# Side-chain changes in a nanobody against a STAS/SEC14 domain protein

The target, a STAS/SEC14 domain-containing protein from Bacteroidota: MITKLESLRPDTLVYELSWAIIGAEIASIEPDLKEMEDKYGKVKLLISLNSKGETFDALLEQFILGIKHWNKIDKIAFVGEKKWWKPLIAINNVFTKFDEKYFDLDEFDAAWEWLGES

The starting nanobody: DVQLVESGGGLVQAGGSLRVSCAASGRTSSIYNIGWFRQAPGKEREFVAAINPKLQVVYYADSVKGRFTISRDSAKNTVYLQMNSLKPEDTAVYYCAAKESPDVSDYNIVGKYDYWGQGTQVTVSS

Co-folded model of the target and the binder:
Amino acid sequence: MITKLESLRPDTLVYELSWAIIGAEIASIEPDLKEMEDKYGKVKLLISLNSKGETFDALLEQFILGIKHWNKIDKIAFVGEKKWWKPLIAINNVFTKFDEKYFDLDEFDAAWEWLGES
Amino acid sequence: DVQLVESGGGLVQAGGSLRVSCAASGRTSSIYNIGWFRQAPGKEREFVAAINPKLQVVYYADSVKGRFTISRDSAKNTVYLQMNSLKPEDTAVYYCAAKESPDVSDYNIVGKYDYWGQGTQVTVSS
Repeated sequence: MITKLESLRPDTLVYELSWAIIGAEIASIEPDLKEMEDKYGKVKLLISLNSKGETFDALLEQFILGIKHWNKIDKIAFVGEKKWWKPLIAINNVFTKFDEKYFDLDEFDAAWEWLGES
Repeated sequence: DVQLVESGGGLVQAGGSLRVSCAASGRTSSIYNIGWFRQAPGKEREFVAAINPKLQVVYYADSVKGRFTISRDSAKNTVYLQMNSLKPEDTAVYYCAAKESPDVSDYNIVGKYDYWGQGTQVTVSS
């Protein structure tokens, strides 16, 4: 499930990922991606990970595979419990044009700082 | 140990506006949510709005979306609830609350909040 959260940062979309992600949910966020692209020229994402059903790695893989074709995505910060991180498994068979980085629950300031880098 | 002090409650006519404030002090760096709950006479405490300063996101109950705005002044460690287009059913004691749990899915659950203010009365007359 992809849940849109109301972001206080105008140039950054915030979503929570939980359960399983389906194709219809990926399609439902495309208007948000287009709005950010139209307004800022690139799309930045902060993704809060909640492992309520699918494994952490499976959620990351499903999300990345679903959005990998969007040309204007710049950066994705994933935030979740470090003990569940397997980012290499999530992207092993996926080549993307955007940067992604993974942060623990106590690293939100670092995630926001990284999203602000050029 | 976090202390929360509400202020700004009062009497206002329907259609009017009011801003309530929550000053937070103590060990606030461990707080994942600061929010507002309200309790009308004879009812249970219900969620109104919350801010997660770490994710930099806000949440609203459906009944207040588009009318209420939550915001934070990090320099003063204060959370505000701007209440516009007030209705008589908004009459309640408004409580500020803070949550230490990093779980982002329980932002609207009363029992998950660890610290509570004393409350401030908001009365909306018809």

The site spans the target's N-terminal strand and loop, neighbouring strands, and a helix bearing F108 and W112. The nanobody's CDR2 lies along target residues L5 to R9, with CDR3 near target E16. Numbering is sequential along each chain and follows no antibody scheme.

All structures and binding outcomes here come from computation, with nothing measured. Each mutant is compared with the parent sequence, the best design up to that point.

## Y32->L, V58->Q, S105->E

Y32 rests on target F108, V58 touches target E6 and L8 and hydrogen-bonds backbone to backbone with E6, and S105 grazes target E16, N50 and K52. Does the nanobody bind better with all three changed?

No, predicted binding is far worse, and no reliable pose emerges. Lost packing or a glutamate near target E16 could be responsible, but the changes cannot be separated.

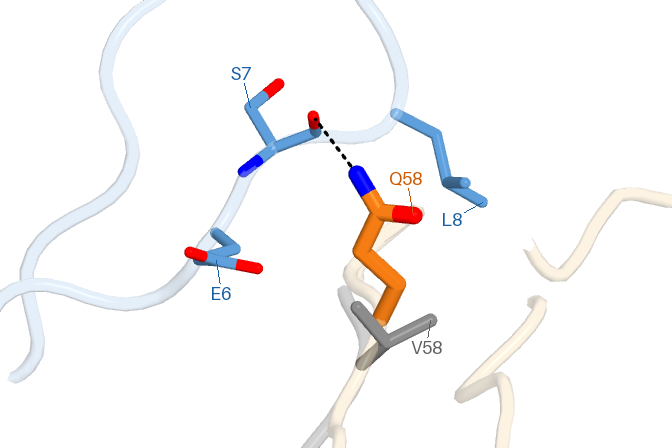
V58->Q beside target E6, S7 and L8, with the old side chain gray, the new one orange and the target's residues blue. The close-ups each come from a single predicted structure, whose polar contacts are dashed; the text follows the consensus of the predictions, so the two can differ.

## V57->A

V57 sits against target L5, E6 and V14. How would you characterise binding with alanine there?

It is predicted to be impaired, and the pose becomes uncertain. In this parent sequence, valine's extra carbons may supply needed contact.

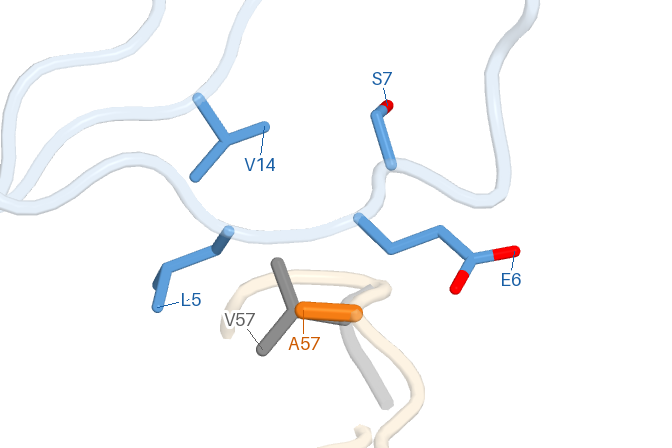
V57->A near target L5, E6, S7 and V14.

## L55->V

L55 leans on target F108. Is valine likely to strengthen binding?

No, the prediction is weaker binding, without a dependable pose. The shorter side chain perhaps cannot reach the target's hydrophobic surface.

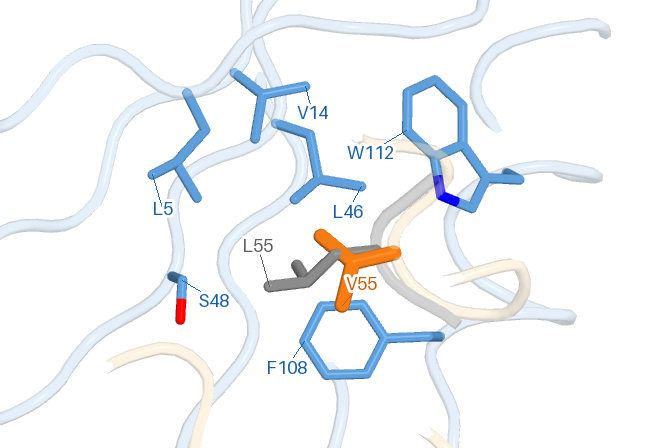
L55->V amid target L5, V14, L46, S48, F108 and W112.

## S105->H

S105 only brushes target E16, N50 and K52. With histidine, would the complex be more or less stable?

More stable, as modelled. H105 meets target T3, suggesting that the larger ring spans a gap serine leaves open. This mutant becomes the parent sequence.

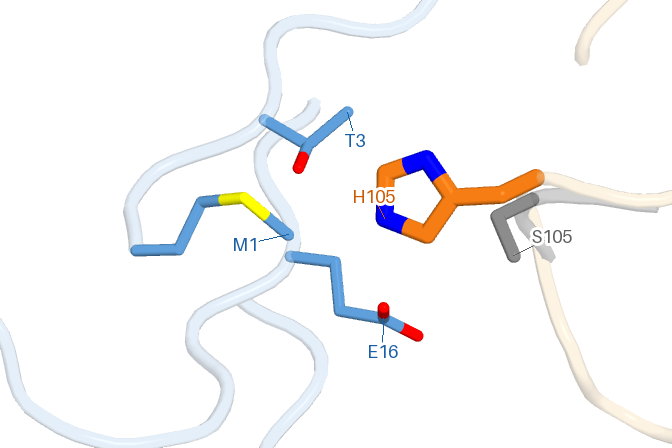
S105->H near target M1, T3 and E16, with the old binder laid onto the new pose.

## Y59->L

Y59 lies against target L5. Would you call the leucine mutant better, worse or a tie?

Worse, by prediction. L59 makes no lasting target contact, and the nanobody's D103 now sits near the like-charged target E16. Either could contribute.

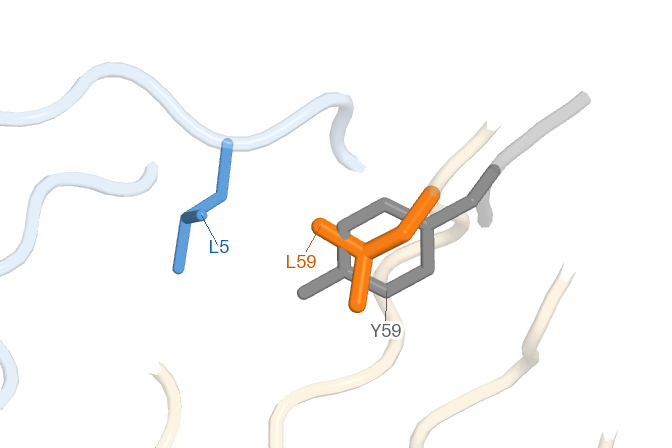
Y59->L beside target L5.

## P53->V, L55->M, Q56->L

P53 has no regular target contact, L55 touches target F108, and Q56 touches target L8 and W112, with a backbone hydrogen bond to L8. Do these changes weaken or strengthen the grip?

Neither: the computed grip is essentially unchanged. V53 stays clear, M55 adds target L5 and S48, and L56 keeps the backbone bond while trading side-chain contact with target L8 for R9. Gains and losses may cancel, and the parent sequence stays.

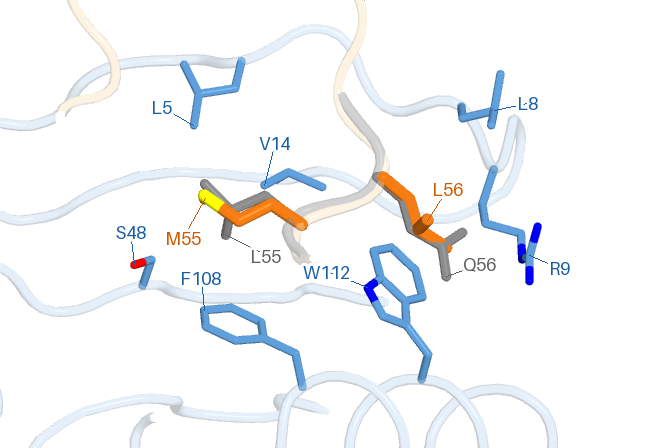
Q56->L and L55->M among target L5, L8, R9, V14, S48, F108 and W112.

## N33->T, V57->A, Y59->L

N33 makes no lasting target contact, V57 touches target L5, E6 and V14, and Y59 touches target L5. Does this combination bind better?

Yes, it is predicted to, although two of its changes hurt when tried alone. T33 stays off the target, A57 keeps target L5 and V14, and L59 reaches L5. The nanobody's L55 gains target V14, L46 and S48, while its I51 and Q56 lose packing with target L8.

CDR2 may be reseating so that L55 sinks deeper, though no single change can take the credit. All three are carried forward.

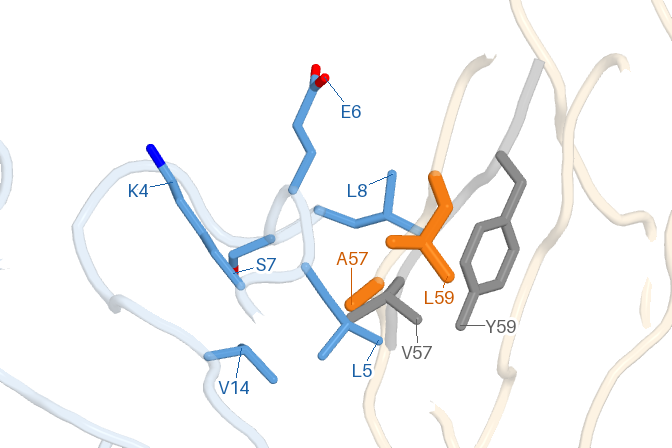
V57->A and Y59->L along target K4 to L8 and V14.

## L55->M, Q56->Y, L59->Y

L55 nestles among target V14, L46, S48 and F108. Q56 hydrogen-bonds to target L8 and R9 and touches W112, while L59 touches target L5. What happens to binding?

It is predicted to be severely impaired, with no trustworthy pose. The tyrosines might crowd the reseated loop, and Y56 may forfeit the bond to R9, but neither effect is isolated.

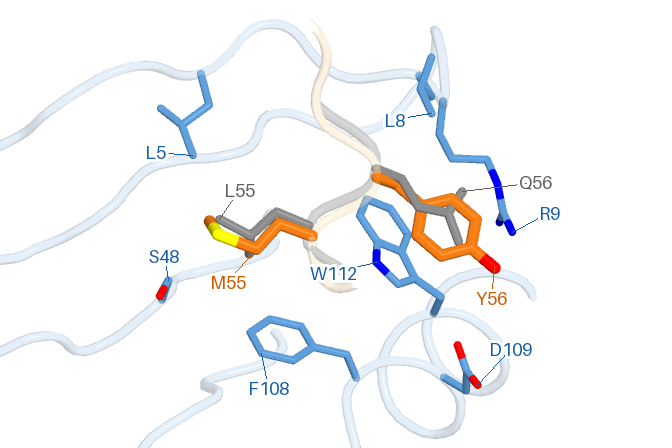
L55->M and Q56->Y near target L5, L8, R9, S48, F108, D109 and W112.

## L55->K, A57->L, H105->F

L55 occupies that largely hydrophobic pocket, A57 touches target L5 and V14, and H105 touches target M1 and hydrogen-bonds to E16. Are these changes likely to strengthen binding?

No, they are expected to weaken it greatly, and the pose is unresolved. A buried charge, crowding at 57 and a ring unable to hydrogen-bond to E16 are all plausible causes.

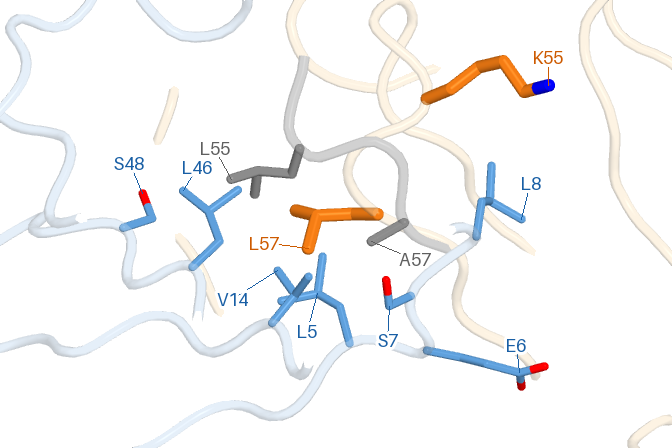
L55->K and A57->L near target L5 to L8, V14, L46 and S48, with the mutant laid onto the earlier pose.

## A57->R

A57 tucks against target L5 and V14. Would arginine make the complex more or less stable?

Far less stable in the prediction, with no convincing pose. A long, charged side chain probably fits poorly against these hydrophobic residues.

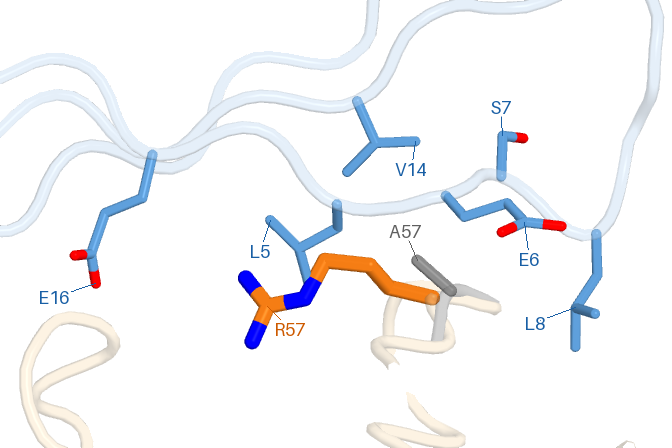
A57->R near target L5 to L8, V14 and E16, with the mutant laid onto the earlier pose.

## K54->V, L55->F, V58->W

K54 rests on target F108 and forms a backbone hydrogen bond with W112. L55 sits in the pocket, and V58 lies along target E6 and L8. Better, worse or a tie?

Much worse, as computed, and no pose is credible. The rigid aromatics may be too bulky, or K54's contacts may be missed.

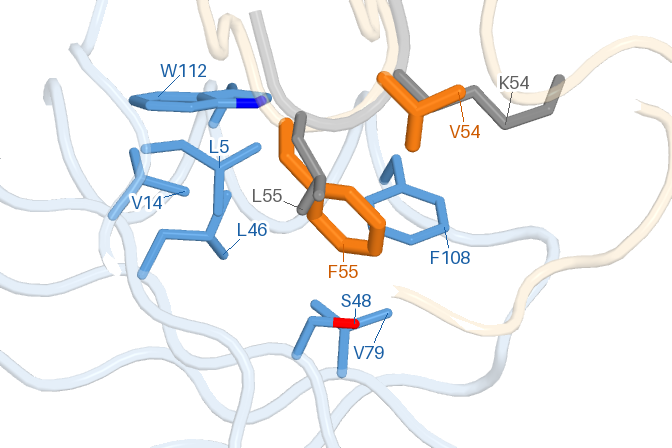
L55->F and K54->V near target L5, V14, L46, S48, V79, F108 and W112, with the mutant laid onto the earlier pose.

## L55->M

L55 contacts target V14, L46, S48 and F108. Does methionine alone loosen or tighten the grip?

It tightens the predicted grip. M55 keeps those neighbours and adds target L5, so its flexible, unbranched chain seems to fill the pocket better. The earlier methionine mutants carried other changes that may have masked this benefit. M55 joins the parent sequence.

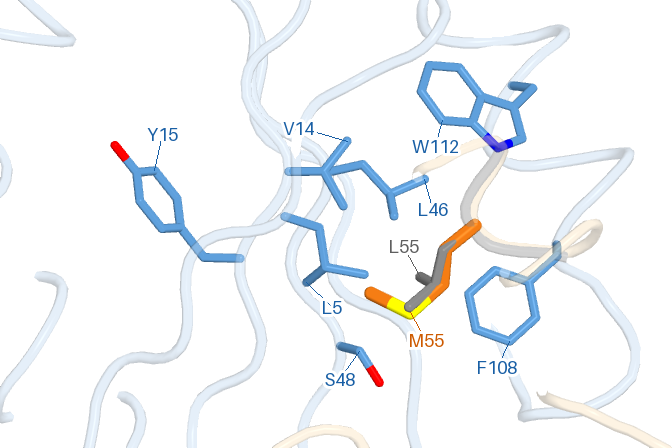
L55->M among target L5, V14, Y15, L46, S48, F108 and W112.

## M55->Q

M55 touches target L5, V14, L46, S48 and F108. Does the nanobody bind better with glutamine?

No, modelled binding is far worse. Q55 keeps target L5 and F108 and hydrogen-bonds to S48, but loses V14 and L46. Elsewhere, Y32 gains target F108 and H105 loses a hydrogen bond to target E16. The new bond apparently cannot repay the cost of putting an amide in a greasy pocket.

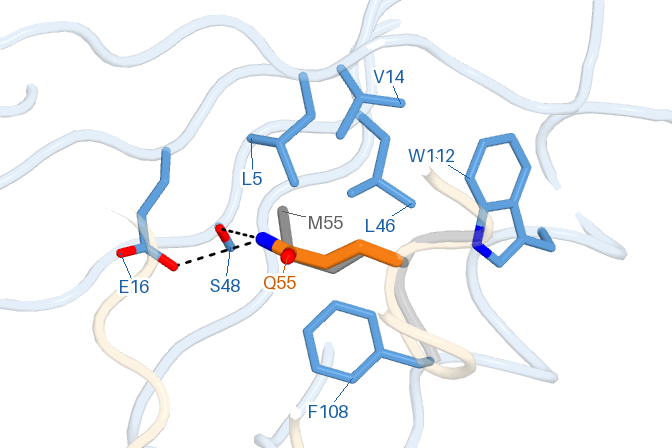
M55->Q among target L5, V14, E16, L46, S48, F108 and W112.

## Y107->G

Y107 only skims target T3. How would you describe binding with glycine there?

It is predicted to be badly impaired. G107 has no persistent target contact, and L59 loses target L5. These small losses hardly explain the drop; the tyrosine may support CDR3's shape.

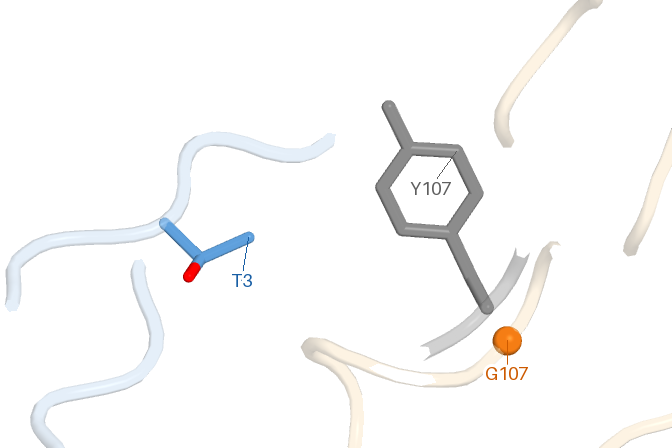
Y107->G beside target T3.

## A57->V, V58->L, D103->G

A57 touches target L5 and V14, and V58 lies along target E6 and L8. D103, though near target E16, hydrogen-bonds to target N50 and forms a salt bridge with K52. Is stronger binding likely?

No, much weaker binding is predicted. V57 adds target E6, L58 keeps valine's contacts, and Q56 regains target L8. However, G103 loses both polar links, K54 loses its bond to target W112, and M55 loses target L5 and V14. The missing aspartate and a displaced CDR2 could both matter.

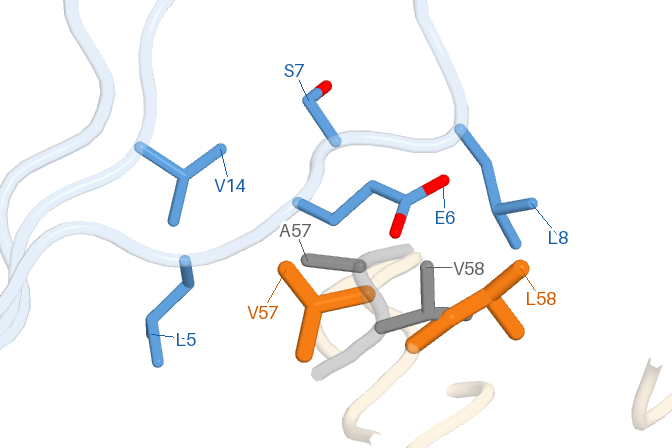
A57->V and V58->L along target L5 to L8 and V14.

## L59->M

L59 rests against target L5. Would methionine leave the complex more or less stable?

Less stable, as computed. M59 still touches L5, so the contacts do not explain the loss.

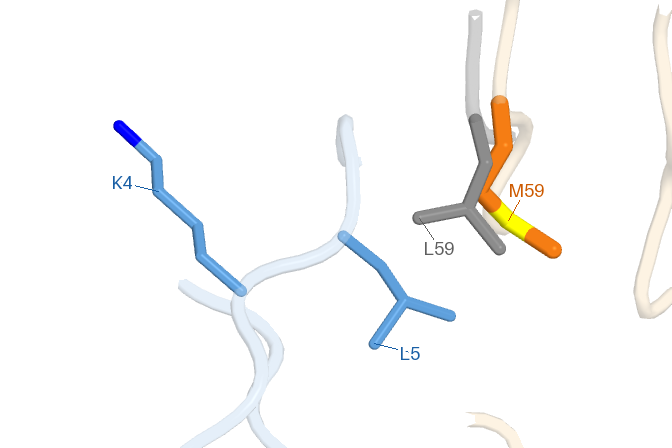
L59->M beside target K4 and L5.

## What this target wants

The best design carries N33->T, L55->M, V57->A, Y59->L and S105->H. Its interface is confidently modelled, and its predicted binding is far better than the starting nanobody's.

Its sequence: DVQLVESGGGLVQAGGSLRVSCAASGRTSSIYTIGWFRQAPGKEREFVAAINPKMQAVLYADSVKGRFTISRDSAKNTVYLQMNSLKPEDTAVYYCAAKESPDVHDYNIVGKYDYWGQGTQVTVSS

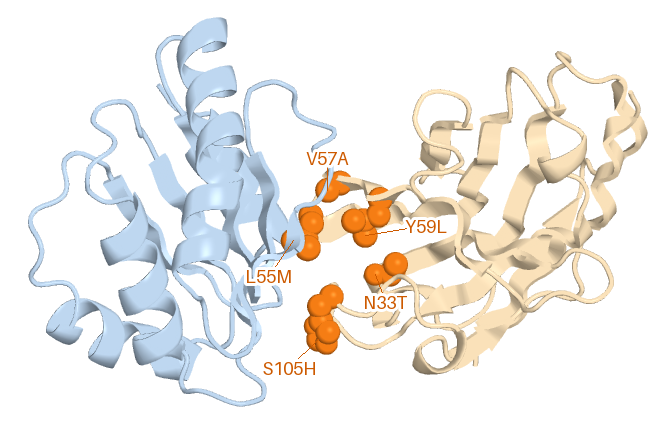
The whole final complex, with the target pale blue, the nanobody pale orange and the side chains that differ from the start as orange spheres.

The predictions favor a CDR2 whose Q56 and V58 backbones pair with target L8 and E6, while K54 meets target F108 and W112. Position 55 does best with flexible, hydrophobic methionine among target L5, V14, L46, S48 and F108; shorter valine and polar glutamine fare poorly. Small A57 and aliphatic L59 suit the surface around target L5, but their gain appears only in combination, alongside T33.

In CDR3, the predictions favor histidine at 105, which in the final model hydrogen-bonds to target E16 and touches W19. V104 meets target L5 and E16, and D103 engages target N50 and K52. They argue against arginine at 57, methionine at 59 and glycine at 107 and, less certainly, against crowding CDR2 with aromatics or removing D103.